Engineer: The target is acidic phospholipase A2 5 from Naja sagittifera: NTYQFRNMIQCTVPSRSWWDFADYGCYCGCGSGTPVDDLDRCCQVHCNCYRQAGEISGCRPKFKTYTYECSGGTLTCKGDNNACAASSCDCDRLAAICFAGAPYNDNNYNIDLKARCN

The starting antibody Fv, numbered sequentially along each of its heavy (HC) and light (LC) chains, is: VH: QVQLVQSGAEVKKPGASVKVSCKASGYTFTRGNIEWVRQAPRQGLEWMGEINPIKGFSRLNQKFKDRVTMTRDTSTSTVYMELSSLRSEDTAVYYCARFQRGSESDYWGQGTLVTVSS VL: DIVMTQTPLSLSVTPGQPASISCRSSQSLNPHTGKTRLYWYLHKPGQPPQLLIYEVSNRASGVPDRFSGSGSGTDFTLKISRVEAEDVGVYYCMQGTGSSHTFGGGTKVEIK

Structure prediction before any mutation:
């Protein structure tokens, strides 16, 4: 779920708060338009991942509680997740890893969505 | 220019709640989160939390987590901070401020004195 | 929470002389990528706080060039090359890296 995703972000990017990724670019907070940078592309992939997982009957990835572990900086989705939980967990895990590898630009936080994300 | 205009001074008894408003004017309820900062008599500045006025999510200083609620009304360009279970040490001037990352400017409200006395 | 320790607590400065204020954080403010979120504010009596320096070393709009900031990691400094009468007030550092923003305890600057 969203709280688990926040904890994954804090695991892979310990020098930042999850807050930094909540209103970034066009897609961190999911939306539309051309991604503004590599970090925003991570978010676009995450949004598309949630859309695909949501095709599972009764699956709401944003709210689905799954089991995972963060140990030594390594994120692992556990084997006792059902199809919805496994997909949701993997969406979040890959995004958190992607965030760790992407440059962060403060100018891309809180952008004008109406002007820039068509 | 953006201005932040706060509600007037309040006198409260211990155990009550107070709700301070902060209205943005200048016709842009814009990029930048709204933060709340207070200063008790003879004390330094203390961050209480912040709200994203467009998306409506907030994060709070854990000291106040159970006693503070931050909300917004986009139709009136106004944010609110409500502090409950007031004590005498909550006597302070409460400021709202708009902080935009990567910006050379900030905007502060005029401050709201809240006095908590029996 | 990241603790911000300012020194000195107060400064009494002869007009035209330099002043230096130190701010130390309890953990590194260096980000994985991007900018260090360390800010300096001036709070004058009867006014809201005013941003002086953002991201360690950048002057906010309208701030005179006699104000400069520096530092990295845990150690940060605000310098005023020639203190003027309008510089009187309480200076605060603030970090924006942690889950909560935190201010230093403040440094009161007065004219001798």
């Amino acid at each position: 779920n969203t709280y688990q995703f926040r904890n994954m972000i804090q695991c892979t990017v310990p020098s930042r708060s999850w807050w930094d990724f909540a209103d970034y670019g066009c897609y961190c907070g999911c939306g539309s338009g051309t991604p503004v940078d590599d970090l925003d592309r991570c978010c676009q992939v995450h949004c598309n991942c949630y859309r695909q997982a949501g095709e599972i009957s009764g699956c709401r990835p944003k709210f689905k509680t799954y089991t995972y572990e963060c140990s030594g900086g390594t994120l692992t989705c556990k084997g006792d997740n059902n199809a919805c939980a496994a997909s949701s967990c993997d969406c979040d895990r890959l995004a958190a890893i992607c965030f760790a590898g992407a440059p962060y630009n403060d100018n891309n936080y809180n952008i004008d969505l109406k002007a820039r994300c068509n | 220019q953006v201005q932040l205009v706060q509600s007037g001074a309040e006198v409260k008894k211990p155990g009550a709640s107070v709700k301070v408003s902060c209205k943005a004017s200048g016709y842009t309820f814009t990029r930048g989160n709204i933060e709340w900062v207070r200063q008790a008599p003879r004390q330094g500045l203390e961050w209480m939390g912040e709200i994203n006025p467009i998306k409506g999510f907030s994060r709070l200083n854990q000291k106040f987590k159970d006693r503070v609620t931050m909300t917004r009304d986009t139709s009136t360009s106004t944010v609110y901070m409500e502090l409950s279970s007031l004590r005498s040490e909550d006597t302070a001037v409460y400021y709202c401020a708009r902080f935009q990352r990567g910006s050379e400017s900030d905007y502060w409200g005029q401050g709201t004195l809240v006095t908590v006395s029996s | 929470d990241i603790v911000m320790t300012q020194t000195p607590l107060s400064l009494s400065v002869t007009p035209g002389q330099p002043a230096s204020i130190s701010c130390r954080s309890s953990q590194s403010l260096n980000p994985h990528t991007g900018k260090t979120r360390l800010y300096w504010y001036l709070h004058k009596p009867g006014q809201p706080p005013q941003l002086l320096i953002y991201e360690v070393s950048n002057r906010a709009s309208g701030v005179p060039d006699r104000f400069s900031g520096s530092g990295s990691g845990t150690d940060f400094t605000l310098k005023i090359s020639r203190v003027e009468a309008e510089d009187v007030g309480v200076y605060y550092c603030m970090q924006g890296t942690g889950s909560s923003h935190t201010f230093g305890g403040g440094t009161k600057v007065e004219i001798k």

Analyst: All structures and binding effects here are predicted by computation, not measured.

Engineer: What happens with HC N33Y and R101K?

Analyst: This mutant is expected to be a weaker binder than the starting template. In CDR-H3, Arg101 forms salt bridges with target Asp20 and Asp106 and hydrogen-bonds to Tyr104. Lysine keeps the charge but only rests against target Tyr109. In CDR-H1, tyrosine trades Asn33's bond to target Tyr109 for one to Asp23 and broader packing. Arginine's branched tip may matter, though neither change is isolated.

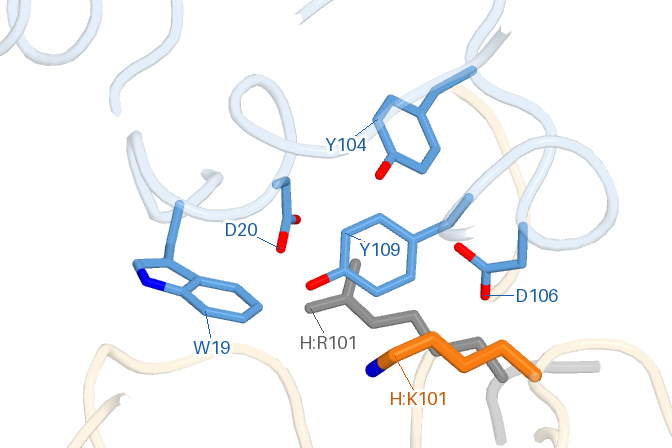
HC R101K near target Asp20, Tyr104 and Asp106, with the old side chain gray, the new one orange and the target blue. In every panel, a dashed line is a polar contact in that particular model; the discussion ignores those that don't recur across predictions.

Engineer: What about LC G98S, in CDR-L3?

Analyst: That is a predicted loss. Glycine grazes target Ser17, while serine finds no steady partner. Elsewhere, HC Arg31 and Glu50 lose their hydrogen bonds to target Asn110 and Trp19, so the added side chain may shift how the antibody sits.

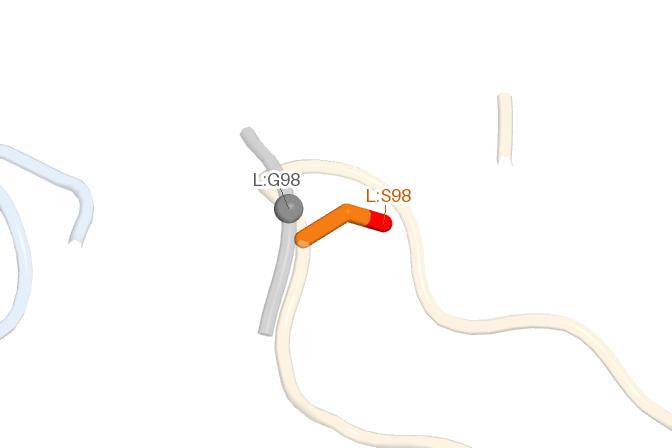
LC G98S, with no target residue close enough to draw.

Engineer: And HC K55L with LC T33D?

Analyst: A much weaker binder is expected. HC Lys55, in CDR-H2, lies against target Asp23, and LC Thr33, in CDR-L1, contacts target Arg16, Pro103 and Tyr104. The mutant cannot be placed reliably, so its contacts are unknown. Both changes make the binder more negative, which may suit this aspartate-rich site poorly.

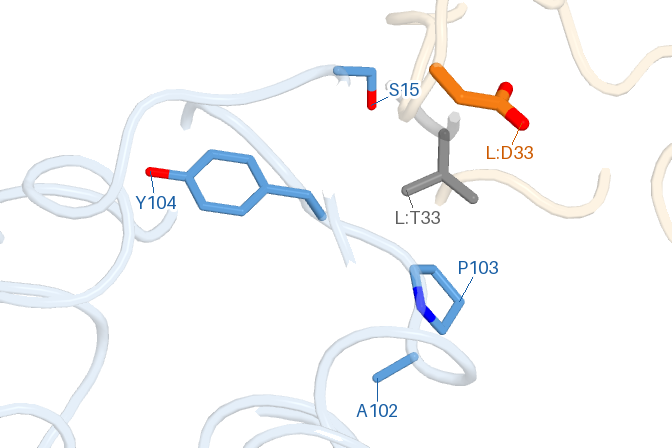
LC T33D beside target Ala102, Pro103 and Tyr104.

Engineer: How do HC R31Y, E50V and R59L fare?

Analyst: They bring a predicted loss. In CDR-H1, tyrosine keeps Arg31's contact with target Asp112 but gives up Ile111 and the bond to the Asn110 backbone. In CDR-H2, valine and leucine still touch target Trp19 but cannot make the old hydrogen bonds to Trp19 and Ser17. Nonpolar contact alone seems a poor substitute.

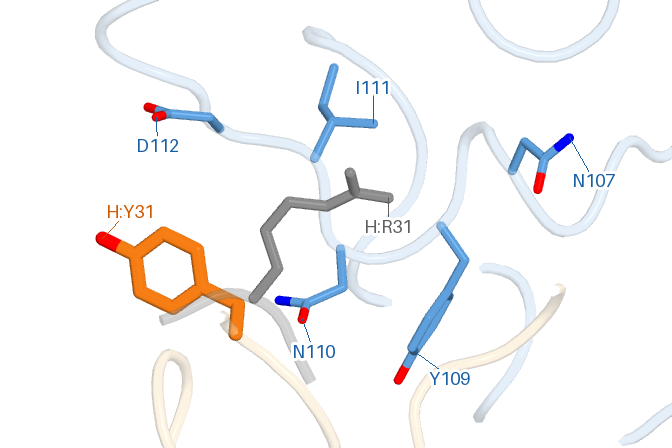
HC R31Y beside target Asn110, Ile111 and Asp112.

Engineer: What about HC F57L with LC H32N and T33N?

Analyst: This mutant is expected to be a stronger binder and becomes the template. HC Leu57 retains phenylalanine's contact with target Trp19 but not Ala22. LC Asn32 keeps the backbone bond to target Ser15 and releases Ala100. LC Asn33 gives up threonine's packing against target Pro103 and hydrogen-bonds to Arg16 and the Ala102 and Tyr104 backbones. HC Asn52 also gains a bond to target Tyr109. Small amides may suit the polar surface facing CDR-L1, but the credit belongs to the changes as a set.

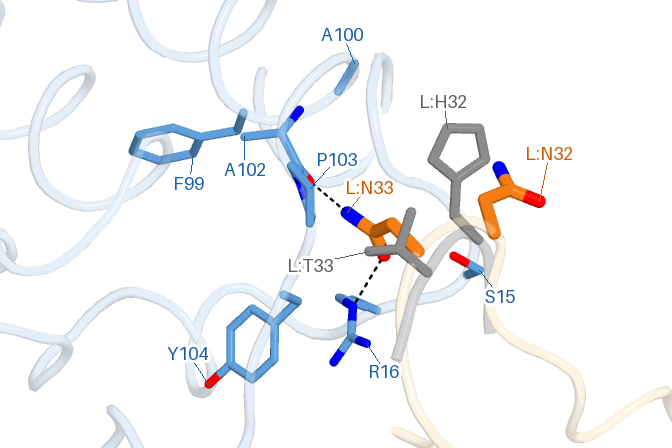
LC T33N and H32N among target Ser15, Arg16, Ala102 and Tyr104.

Engineer: What do HC N33Y and R59S do with LC P31S?

Analyst: They cause a large predicted loss. In the template, HC Asn33 bonds to target Tyr109, HC Arg59 leans on target Trp19, and LC Pro31 skims target Ser15 and Arg16. No dependable structure emerges to show the cause. HC N33Y has now appeared in two predicted losses, though never alone.

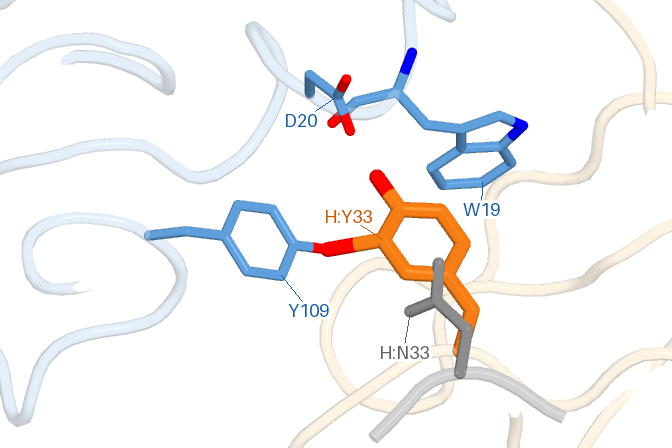
HC N33Y near target Trp19, Asp20 and Tyr109, with the old binder laid onto the new pose.

Engineer: And HC N52L with LC N33D?

Analyst: Expect a weaker binder. HC Leu52 sits against target Trp19, Ala22 and Asp23 but lacks asparagine's hydrogen bonds to Asp23 and Tyr109. LC Asp33 forms a salt bridge with target Arg16 while losing the bonds to the Ala102 and Tyr104 backbones. The new charge pair apparently does not repay the lost bonds.

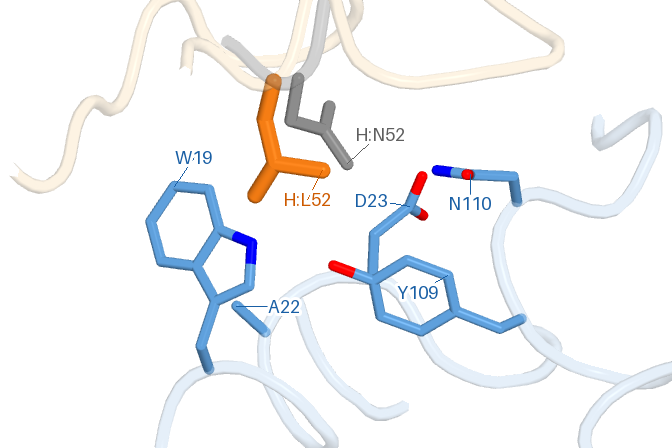
HC N52L among target Trp19, Ala22, Asp23 and Tyr109.

Engineer: How does LC P31L fare?

Analyst: It gives a predicted gain and joins the template. Where proline only brushes target Ser15 and Arg16, this CDR-L1 leucine packs against Arg16, plausibly along the arginine's hydrocarbon stem. LC Asn32 gains a bond to target Arg16, and LC Asn33 gains one to target Asp106 while losing Ala102. HC Ile54 and Arg101 give up some packing. Removing proline's rigid ring may also help the loop settle.

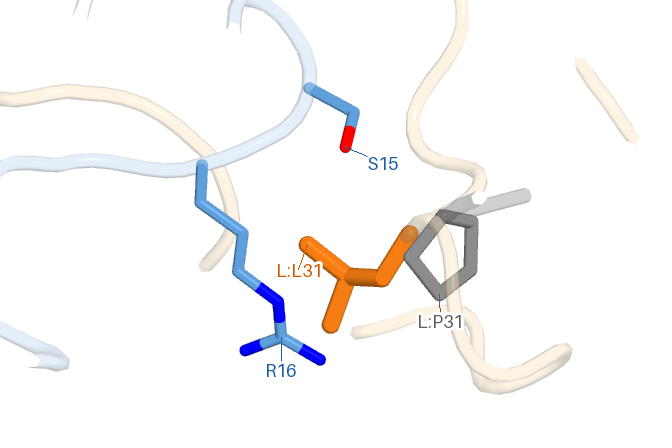
LC P31L beside target Ser15 and Arg16.

Engineer: What about HC R101W with LC G98Q?

Analyst: That pair is expected to make a far weaker binder. Tryptophan cannot reproduce HC Arg101's salt bridge to target Asp20, and glutamine adds bulk where LC Gly98 approaches target Ser17. Either could be responsible, and the mutant's placement is too uncertain to say.

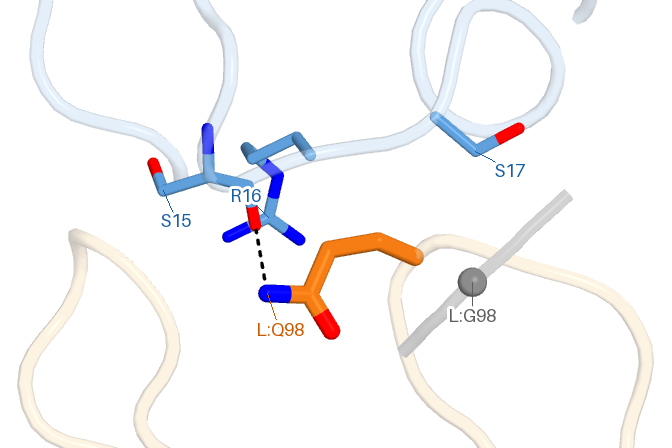
LC G98Q near target Ser15, Arg16 and Ser17.

Engineer: And HC N52L, R59Y and R101M together?

Analyst: The predicted loss is large. The changes remove the groups through which HC Asn52 bonds to target Asp23 and Tyr109, and HC Arg101 to target Asp20 and Tyr104. They also replace the arginine lying against target Trp19. Lost polar contacts are a likely cause, but there is no trustworthy model of the new interface.

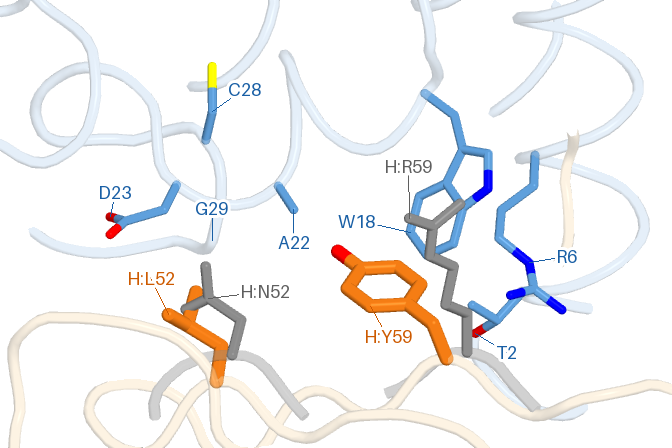
HC N52L and R59Y near target Trp18, Ala22 and Asp23, with the old binder laid onto the new pose.

Engineer: What comes of HC K55L with LC N30L and S99D?

Analyst: A much weaker binder is predicted. In this template, HC Lys55 touches target Asp23 and bonds to the Gly29 backbone, a bond leucine's side chain cannot make. LC Asn30 and Ser99 only graze target Ser15 and Ser17, respectively. The mutant has no reliable bound arrangement, so its contacts offer no explanation.

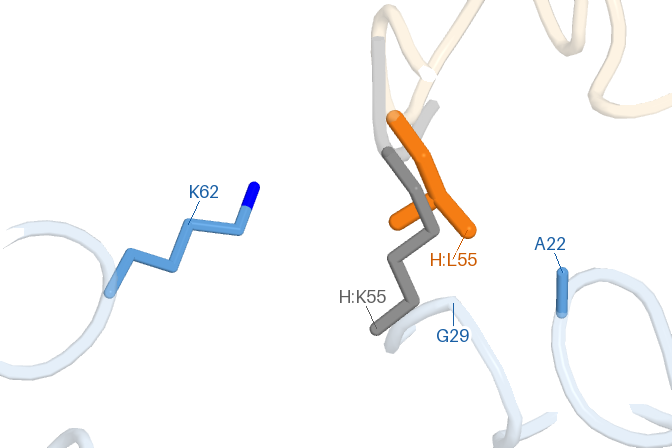
HC K55L near target Ala22, Gly29 and Lys62, with the old binder laid onto the new pose.

Engineer: How about HC R31Q and N33V with LC T97L?

Analyst: That is another large predicted loss. HC Gln31 keeps target Asp112 but loses Ile111 and the bond to Asn110. HC Val33 touches target Trp19 instead of bonding to Tyr109, and HC Asn52 loses its bond to that tyrosine too. LC position 97 stays at the fringe. The disrupted HC hydrogen bonds seem the likelier cause.

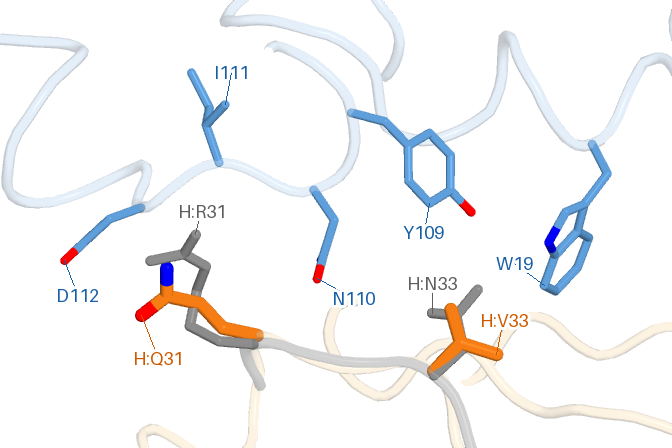
HC R31Q and N33V among target Trp19, Tyr109, Asn110 and Asp112.

Engineer: What about HC E50M and R59N with LC K35N?

Analyst: This mutant is expected to be a far weaker binder. HC Met50 still touches target Trp19 but lacks glutamate's hydrogen bond, while HC Asn59 contacts target Trp18 as well as Trp19. LC position 35 hardly reaches target Asp106 either way. The HC Thr30 and Gly32 backbones also lose their bonds to target Asn110, suggesting a disturbance that spreads into CDR-H1.

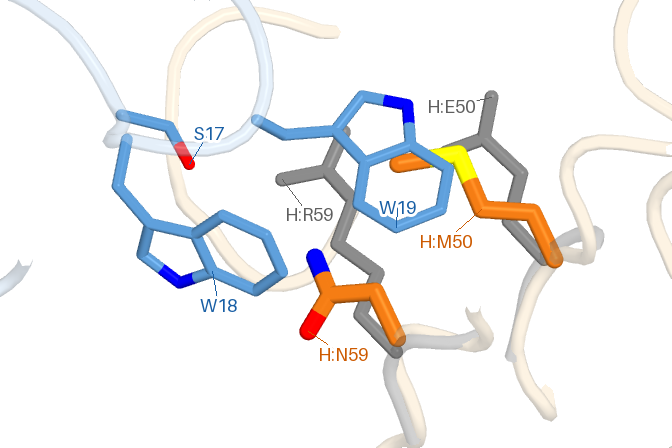
HC R59N and E50M beside target Ser17, Trp18 and Trp19.

Engineer: And LC S99D alone?

Analyst: Predicted binding is about the same, so the template stays. In CDR-L3, aspartate turns a glancing contact with target Ser17 into a hydrogen bond, but LC Asn33 loses its bond to target Asp106. The effects may cancel.

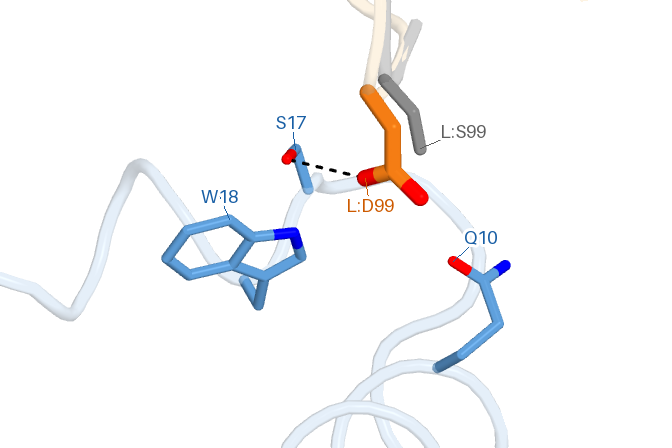
LC S99D near target Gln10, Ser17 and Trp18.

Engineer: What if LC S99D comes with HC I54S?

Analyst: There is a slight predicted gain, and both changes enter the template. LC Asp99 again bonds to target Ser17, now with nothing lost elsewhere. HC Ser54, like the isoleucine before it, only skims target Asp23, Asn110 and Leu113. Since LC S99D alone is neutral, HC I54S or the pairing seems responsible, though the serine's contacts do not show why.

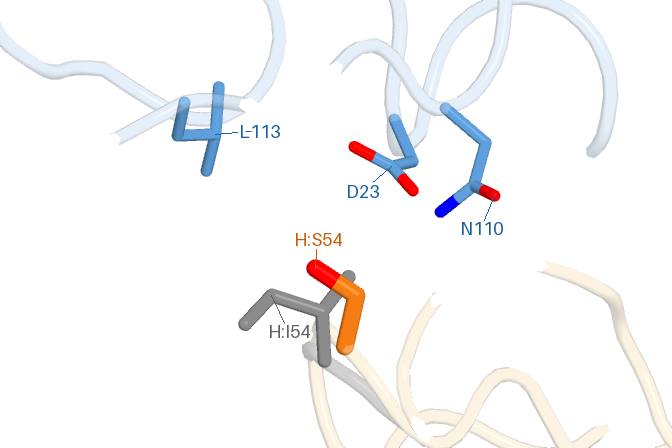
HC I54S near target Asp23, Asn110 and Leu113.

Engineer: How do HC K55L and LC T97S and D99N fare?

Analyst: They are expected to give a much weaker binder. HC Leu55 stays against target Asp23 but loses lysine's bond to Gly29. LC Ser97 remains peripheral, and LC Asn99 bonds to target Gln10 as well as Ser17. Other contacts shift both ways. Every mutant carrying HC K55L shows a large predicted loss, which implicates that change without isolating it.

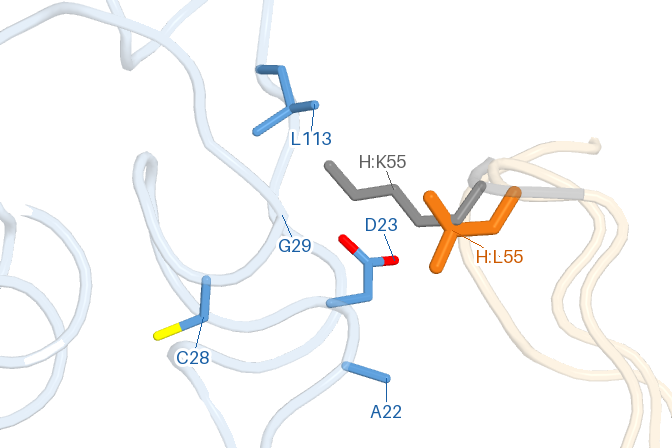
HC K55L beside target Asp23, Cys28 and Gly29.

Engineer: Which design ranks best overall?

Analyst: The template carrying HC I54S and F57L with LC P31L, H32N, T33N and S99D. It is expected to be a far stronger binder than the start, and its interface is modelled with confidence: VH: QVQLVQSGAEVKKPGASVKVSCKASGYTFTRGNIEWVRQAPRQGLEWMGEINPSKGLSRLNQKFKDRVTMTRDTSTSTVYMELSSLRSEDTAVYYCARFQRGSESDYWGQGTLVTVSS VL: DIVMTQTPLSLSVTPGQPASISCRSSQSLNLNNGKTRLYWYLHKPGQPPQLLIYEVSNRASGVPDRFSGSGSGTDFTLKISRVEAEDVGVYYCMQGTGDSHTFGGGTKVEIK

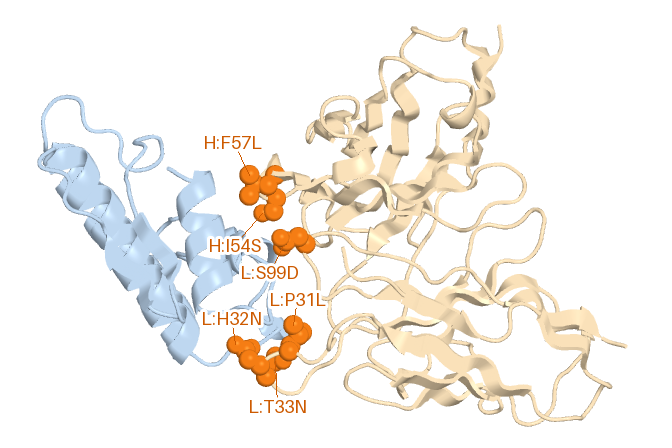
The whole final complex, with the target pale blue, the binder pale orange and side chains that differ from the start as orange spheres.

Engineer: What does this target want from a binder?

Analyst: The predictions favor positive side chains facing its aspartates: HC Arg101 at target Asp20, LC Arg37 at target Asp20 and Asp106, and HC Lys55 by target Asp23 and Gly29. They also favor hydrogen bonds from HC Asn33 and Asn52 to target Tyr109, and from HC Arg31 and its neighboring backbone to target Asn110. Target Trp19 takes a hydrogen bond from HC Glu50, with HC Leu57 and Arg59 packed around it. Near target Arg16, the preference is for leucine at LC 31 and small amides at LC 32 and 33.

They disfavor serine in place of LC Gly98, aspartate at LC 33, replacing HC Arg101 even with lysine, and trading the HC hydrogen-bonding side chains for nonpolar ones. Apart from the glycine, those warnings rest on combined changes, so they say more about the network than about any single residue.